A loop tryptophan next to a pair of glutamates is the most distinctive residue of this site on Lol p 3, a pollen allergen of Lolium perenne. The binder was an antibody Fv. Every structure and binding effect here was computed, and none was measured.

Target: TKVDLTVEKGSDAKTLVLNIKYTRPGDTLAEVELRQHGSEEWEPMTKKGNLWEVKSAKPLTGPMNFRFLSKGGMKNVFDEVIPTAFTVGKTYTPEYN

Starting design: VH: EVQLVQSGAEVKKPGASVKVSCKASGYTFTRYPMHWVRQAPGQGLEWIGGIRPRFDSTYYRRKFQGRVTMTADTSTSTVYMELSSLRSEDTAVYYCARESSLRPYSWGVLRYWGQGTLVTVSS VL: DVQVTQSPSSLSASVGDRVTITCRSSQSLLLPYDINLLSWYLHKPGKAPQLLIYDASNRLSGVPDRFSGSGSGTDFTLTISSLQPEDFATYYCLQDLMYPLTFGQGTKVEIK

Predicted structure:
Amino acid sequence: TKVDLTVEKGSDAKTLVLNIKYTRPGDTLAEVELRQHGSEEWEPMTKKGNLWEVKSAKPLTGPMNFRFLSKGGMKNVFDEVIPTAFTVGKTYTPEYN
Amino acid sequence: EVQLVQSGAEVKKPGASVKVSCKASGYTFTRYPMHWVRQAPGQGLEWIGGIRPRFDSTYYRRKFQGRVTMTADTSTSTVYMELSSLRSEDTAVYYCARESSLRPYSWGVLRYWGQGTLVTVSS
Amino acid sequence: DVQVTQSPSSLSASVGDRVTITCRSSQSLLLPYDINLLSWYLHKPGKAPQLLIYDASNRLSGVPDRFSGSGSGTDFTLTISSLQPEDFATYYCLQDLMYPLTFGQGTKVEIK
């Protein structure tokens, strides 16, 4: 499994706070973006300590897609990882990981 | 309309530095990364590096590490590439190129290009 | 680093000919959902490079339909189905799976 996304405390309908486990040896995530259902735009998440956060003026619409750029320069993309009605504390693993 | 307008040609001596600018318009500057690509006479295209203003990050090809610095000025929507300790083999046309927002998974796809800046390094 | 190698380095062809250029990557460029992070560019002297094909097979809007891309994983092909006088140029593939971004060495297409 290359990534696991855990929804952390502080997440709600307009805020997503993620702990992302990235398993590529010797590498870490540099950039994390999400794209909401029905959107053509990728939105950046902000790194806050060891967590990634996005805040929106409107409720986030899932299923949400994610793309990553590692510090080593490696790209990944995963569709439909986190639903609109996510559970705080739950770990979501991309189906095609 | 997306436009990338580069600074004019430069003639430099070995050991000097050059700073090429790329002024962007027609889009939200901080949303898209900018890359620099060069072509030396008789050679193919070579990626130098990129700057990702949204994430305040830069990435450089190893051979240029230590000699290249890329910066962005969001107030003027301009990206700069500075190459130091110039050698004759750095003579090339230097291009800035913006990543595409093409659907849905097209990072690094270089859709929009500046007109190119000839940098000549000679004694 | 990912290397991409083009073949041939150059070719000569007549107007109307079918032209095939290959690009081979040192590692797979395939992401989930059948996405291949490879693109094709046309470059003429004195002009900026132009994007033709993205994600291996998607033609950029405005590019003539005689240009097509195919392939997956490590082996990719650009095809020009009926070469036109304006198609003489050098063609490059580019992998964008990981940094450094790497171009193939180029294929010069000359009109007889």

H: and L: mark the binder's heavy and light chains, numbered sequentially, and residues without a prefix are the target's. Each variant was compared with the reference, the best design up to that point.

## Variant 1: H:Trp107Lys + L:Tyr99Leu

When H:Trp107Lys + L:Tyr99Leu was made, predicted binding went down sharply. H:Trp107 in CDR-H3 had rested against Arg67, Phe68, Lys75 and Asn76. Lysine formed a salt bridge with Glu33, but covered less of that patch and put a positive charge near Arg67. In CDR-L3, leucine kept the tyrosine's contacts with Leu69 and Gly73. That suggests the tryptophan was the costlier loss, though neither mutation was tested alone.

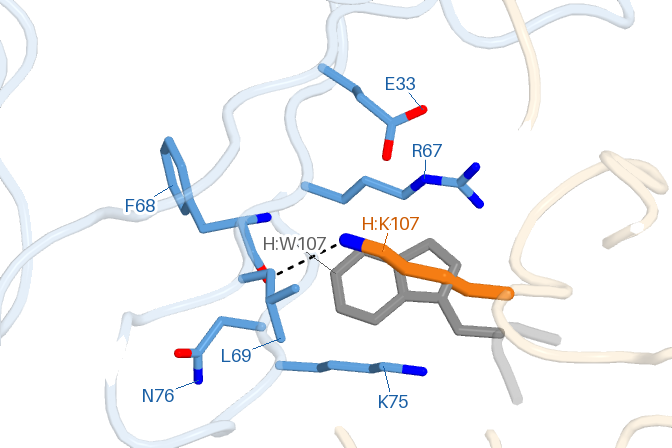
H:Trp107Lys near Glu33, Arg67, Phe68 and Lys75, with the old side chain gray, the new one orange and target residues blue. Here and below, any dashes link polar atoms that lie close in one sampled model; the text follows the consensus of the predictions, so the two can differ.

## Variant 2: L:Asp96His

The binder bearing L:Asp96His was predicted to stick about as well as the reference, which stayed in place. This CDR-L3 position hydrogen-bonded to Lys75 through its backbone before and after, which may explain the tolerance here.

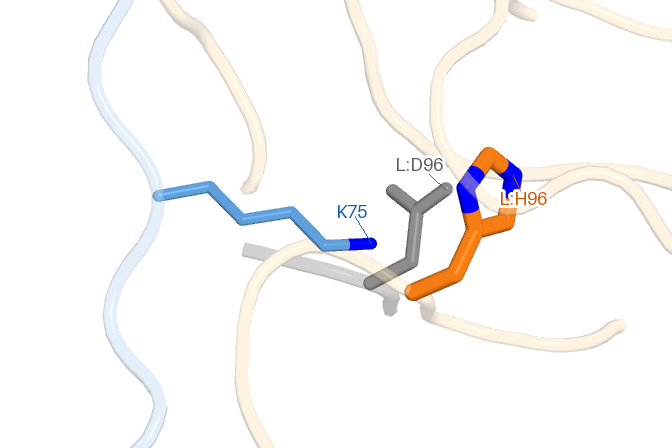
L:Asp96His beside Lys75.

## Variant 3: H:Arg54Ile

With H:Arg54Ile, the modelled grip improved, and this became the reference. The CDR-H2 arginine had lain against Pro44 and hydrogen-bonded to the Trp42 backbone. Isoleucine kept only the Pro44 contact, so a compact nonpolar side chain plausibly suited the proline ring better than a long, charged one.

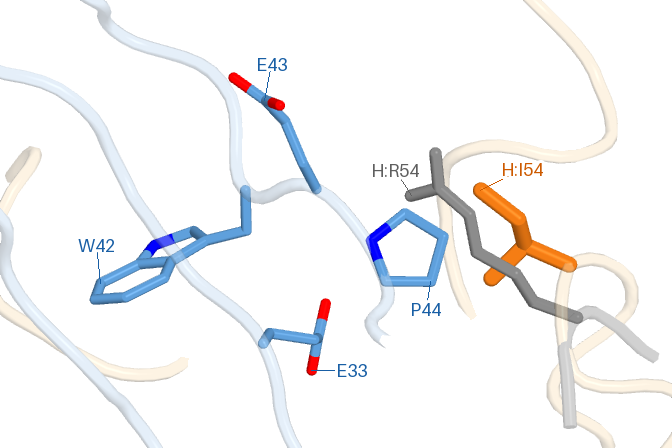
H:Arg54Ile with Glu33, Trp42, Glu43 and Pro44.

## Variant 4: L:Pro32Asn + L:Asn36Tyr

Making L:Pro32Asn + L:Asn36Tyr left computed binding about where it was, and the pair was dropped. In CDR-L1, proline had leaned on Phe78 and Tyr96, whereas asparagine only grazed Val77 and Asp79. Neither residue at L:36 made lasting contact with the target. Neighbouring L:Tyr33 lost contacts while L:Leu31 gained some, perhaps evening things out.

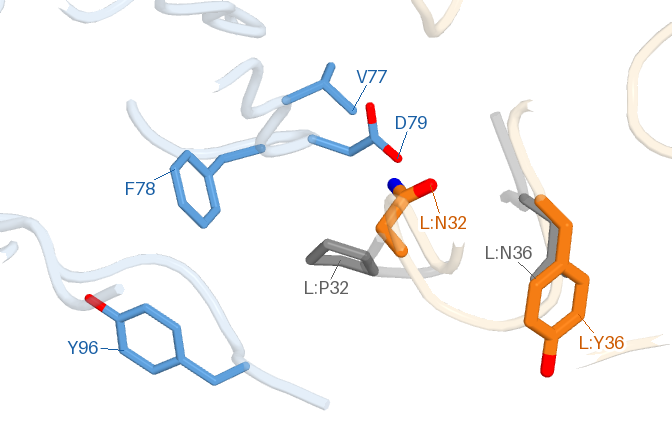
L:Pro32Asn + L:Asn36Tyr with Val77, Phe78, Asp79 and Tyr96.

## Variant 5: H:Arg52Val

The binder bearing H:Arg52Val was predicted to stick far worse than the reference. This CDR-H2 arginine had formed salt bridges with Glu31 and Glu33, despite lying near Arg67. Valine still touched Glu31 but offered the acidic pair no charge, which was probably the main cost. H:Tyr59 also lost its hold on Glu31.

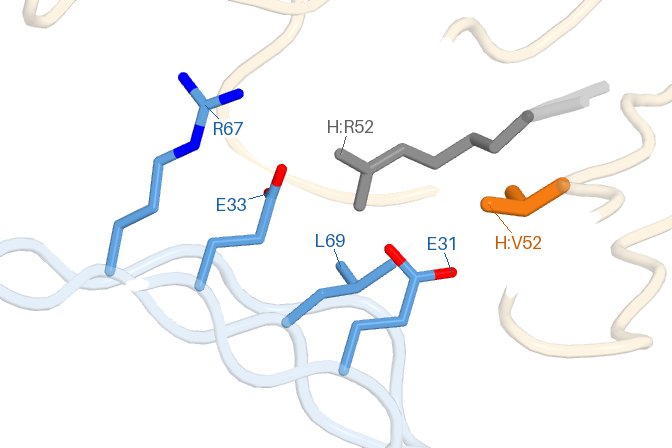
H:Arg52Val with Glu31, Glu33, Arg67 and Leu69.

## Variant 6: H:Tyr105Arg + L:Pro32Arg

With H:Tyr105Arg + L:Pro32Arg, the binder gripped better in the prediction, and both mutations were carried forward. In CDR-H3, tyrosine had sat against Arg35 and Asp79. Arginine stayed against Arg35, despite the like charge, and made a salt bridge to Asp79.

L:Arg32 kept the proline's contact with Phe78 and added hydrogen bonds to Asn76 and the backbones of Thr1 and Tyr96. Either set of new polar contacts could account for the gain.

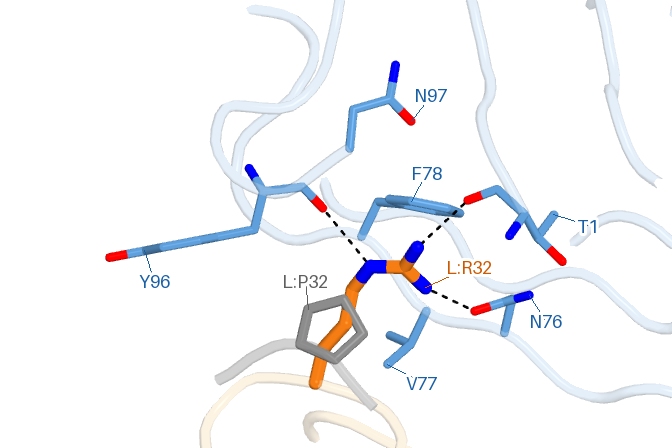
L:Pro32Arg with Thr1, Asn76, Phe78 and Tyr96.

## Variant 7: H:Arg105Asp + L:Tyr99Asn

When H:Arg105Asp + L:Tyr99Asn was made, predicted binding roughly stayed put, as did the reference. Aspartate replaced the salt bridge to Asp79 with a like-charge encounter, but L:Arg32 paired with Asp79 instead, possibly compensating. L:Asn99 gave up the ring's contacts with Leu69 and Lys75 while keeping the backbone hydrogen bond to Gly73. The contacts do not fully explain why these losses cost so little.

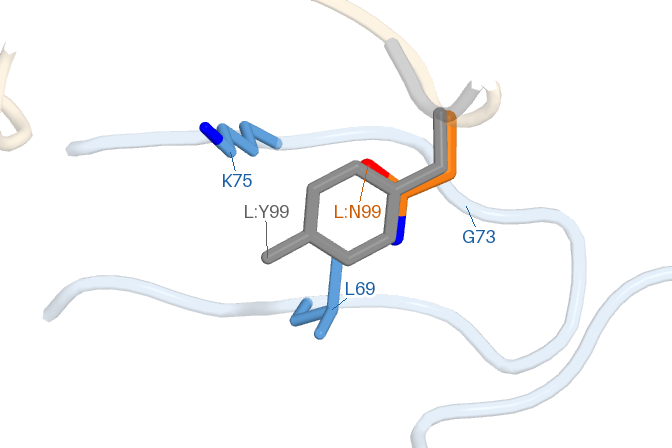
L:Tyr99Asn with Leu69, Gly73 and Lys75.

## Variant 8: H:Arg52Asn

The binder bearing H:Arg52Asn was computed to stick worse than the reference. Asparagine hydrogen-bonded to Glu31, but the salt bridges to Glu31 and Glu33 were gone. Taken with the larger drop for valine on an earlier reference, this suggests that a neutral polar group replaced only part of what the positive charge supplied.

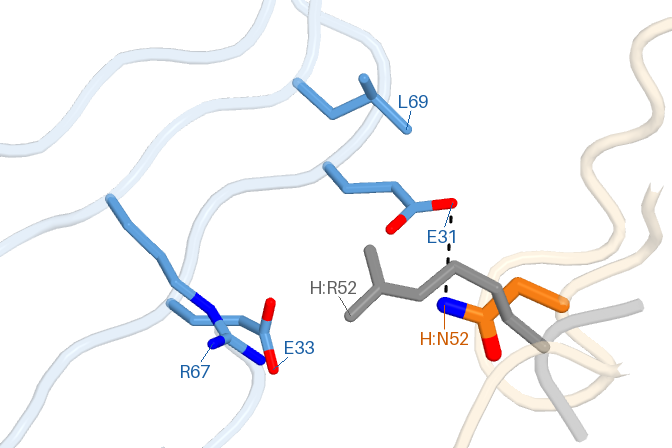
H:Arg52Asn with Glu31, Glu33, Arg67 and Leu69.

## Variant 9: H:Trp107Tyr + L:Met98Gln

With H:Trp107Tyr + L:Met98Gln, the modelled grip was about the same, and the reference stood. Tyrosine lost the tryptophan's contact with Leu69 but still lay against Arg67 and Lys75, and it hydrogen-bonded to the backbones of Phe68 and Asn76. An uncharged aromatic ring apparently suited those long basic side chains. In CDR-L3, glutamine met Met74 as methionine had.

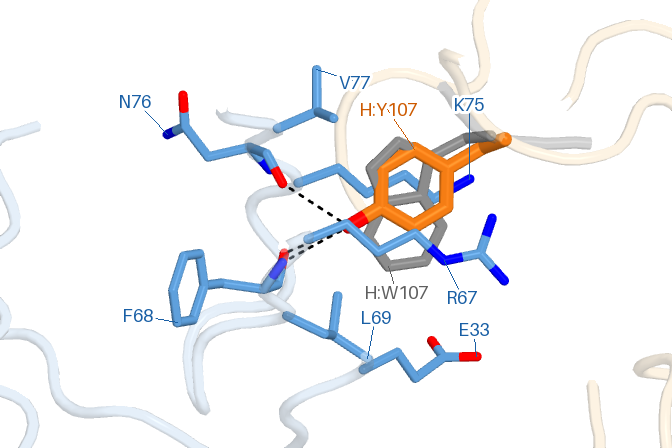
H:Trp107Tyr with Arg67, Phe68, Leu69, Lys75 and Asn76.

## Variant 10: H:Ser101Leu + L:Met98Gln

Making H:Ser101Leu + L:Met98Gln raised predicted binding slightly, and the pair joined the reference. The CDR-H3 serine had made no consistent target contact, whereas leucine reached Trp42. L:Gln98 again preserved the Met74 contact. Nonpolar contact with the tryptophan ring is a plausible source of the small gain, but the leucine was never tested alone.

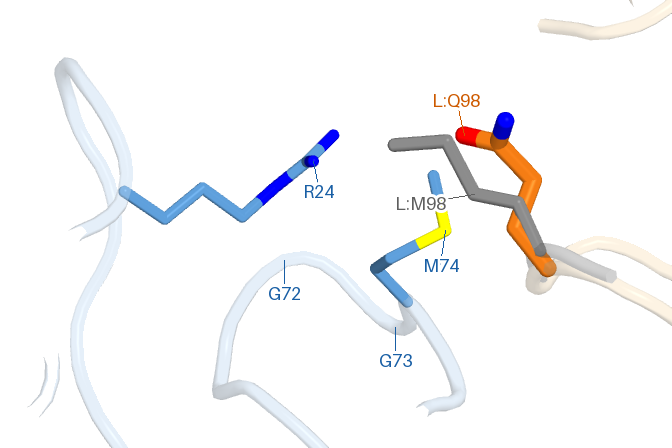
L:Met98Gln with Arg24, Gly72, Gly73 and Met74.

## Variant 11: L:Asp96His

The binder bearing L:Asp96His was predicted to stick worse than the updated reference, although the same mutation had been neutral in variant 2. Its backbone hydrogen bond to Lys75 survived, so the local contacts do not explain the drop. Farther off, H:Arg31 lost its salt bridge to Glu41 and H:Tyr59 its hydrogen bond to Glu31, though both found other partners.

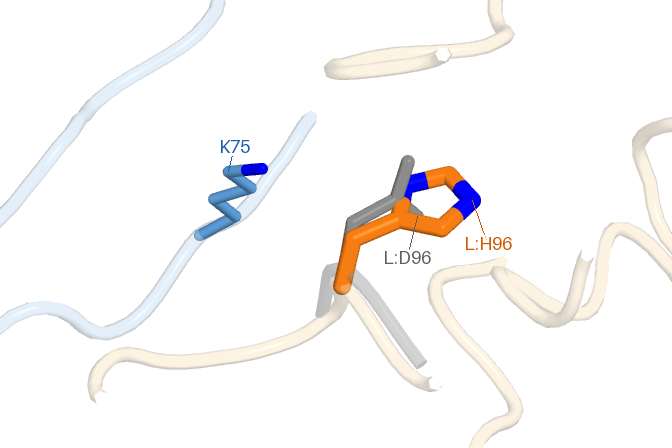
L:Asp96His next to Lys75.

## Variant 12: L:Arg32Asn + L:Asp96His

With L:Arg32Asn + L:Asp96His, the computed grip was worse. Asparagine lost the arginine's hydrogen bonds to Thr1, Asn76 and Tyr96, settling along Asn76, Val77 and Phe78 and bonding to the Val77 backbone. Histidine kept the backbone link to Lys75. Since it had already hurt this reference alone, it may have been enough to cause the decline.

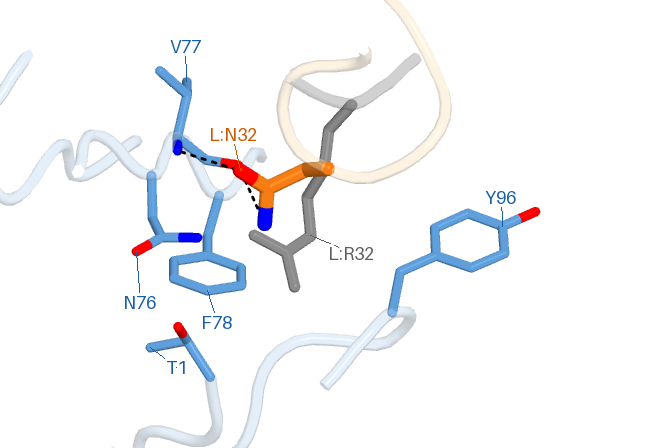
L:Arg32Asn with Thr1, Asn76, Val77, Phe78 and Tyr96.

## Variant 13: L:Arg32Asn

When L:Arg32Asn was made alone, predicted binding hardly moved, and the reference kept its arginine. Asparagine exchanged the arginine's contacts for a hydrogen bond to Asp79, while L:Asp96 gained a salt bridge to Lys75. This points to the histidine as the liability in variant 12, possibly because it could not offer that charge pairing.

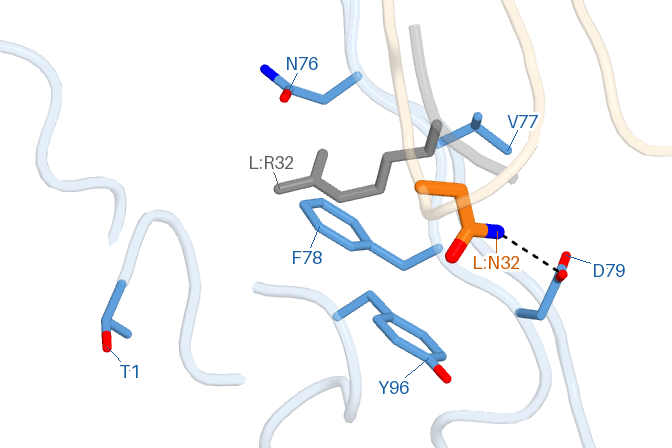
L:Arg32Asn with Thr1, Asn76, Phe78, Asp79 and Tyr96.

## Variant 14: H:Ile54Leu + L:Arg32Gln

The binder bearing H:Ile54Leu + L:Arg32Gln was expected to stick about as well as the reference, and was not adopted. Leucine sat on Pro44 as isoleucine had, consistent with a nonpolar preference there. Glutamine no longer bonded to Thr1 or Tyr96, but kept the hydrogen bond to Asn76 and added one to the Val77 backbone.

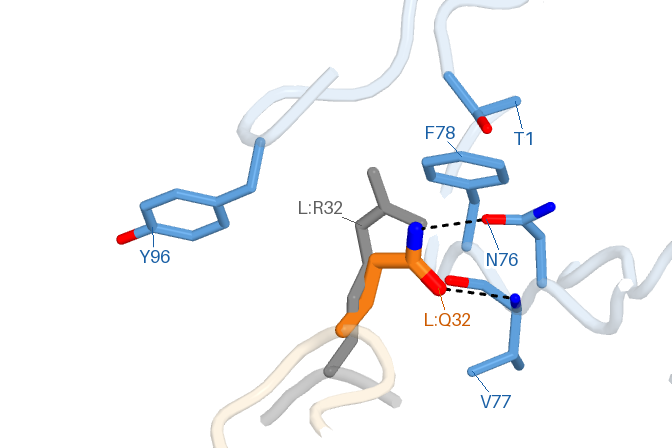
L:Arg32Gln with Thr1, Asn76, Val77, Phe78 and Tyr96.

## The resulting design

The best design was variant 10, predicted to bind far better than the start. It carried H:Arg54Ile + H:Ser101Leu + H:Tyr105Arg + L:Pro32Arg + L:Met98Gln.

Final design: VH: EVQLVQSGAEVKKPGASVKVSCKASGYTFTRYPMHWVRQAPGQGLEWIGGIRPIFDSTYYRRKFQGRVTMTADTSTSTVYMELSSLRSEDTAVYYCARESLLRPRSWGVLRYWGQGTLVTVSS VL: DVQVTQSPSSLSASVGDRVTITCRSSQSLLLRYDINLLSWYLHKPGKAPQLLIYDASNRLSGVPDRFSGSGSGTDFTLTISSLQPEDFATYYCLQDLQYPLTFGQGTKVEIK

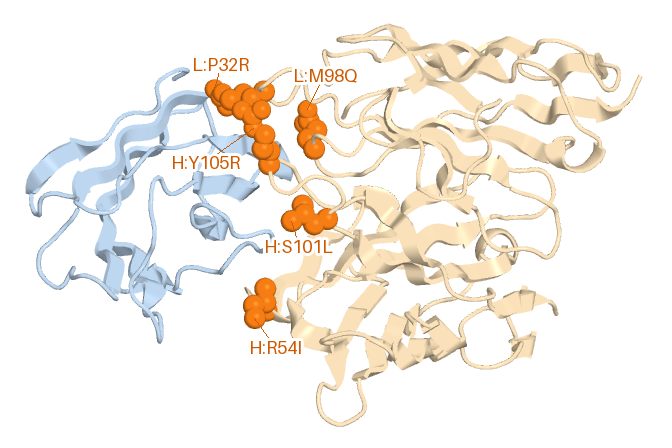
The whole final complex, with the target pale blue, the binder pale orange and side chains that differ from the start as orange spheres.

The predictions most clearly favored arginine at H:52, facing Glu31 and Glu33, and an aliphatic side chain at H:54 against Pro44. Paired mutations also pointed to an aromatic ring at H:107 against Arg67 and Lys75 and, more tentatively, leucine at H:101 on Trp42.

Arginines at H:105 and L:32 were favored together, yet neither appeared essential, and L:32 also accepted asparagine or glutamine. CDR-L3 held Gly73 and Lys75 through backbone hydrogen bonds, which probably left some freedom at L:98 and L:99. The predictions argued against removing the charge at H:52, placing histidine at L:96 in the improved binder, and probably putting lysine at H:107 beside Arg67.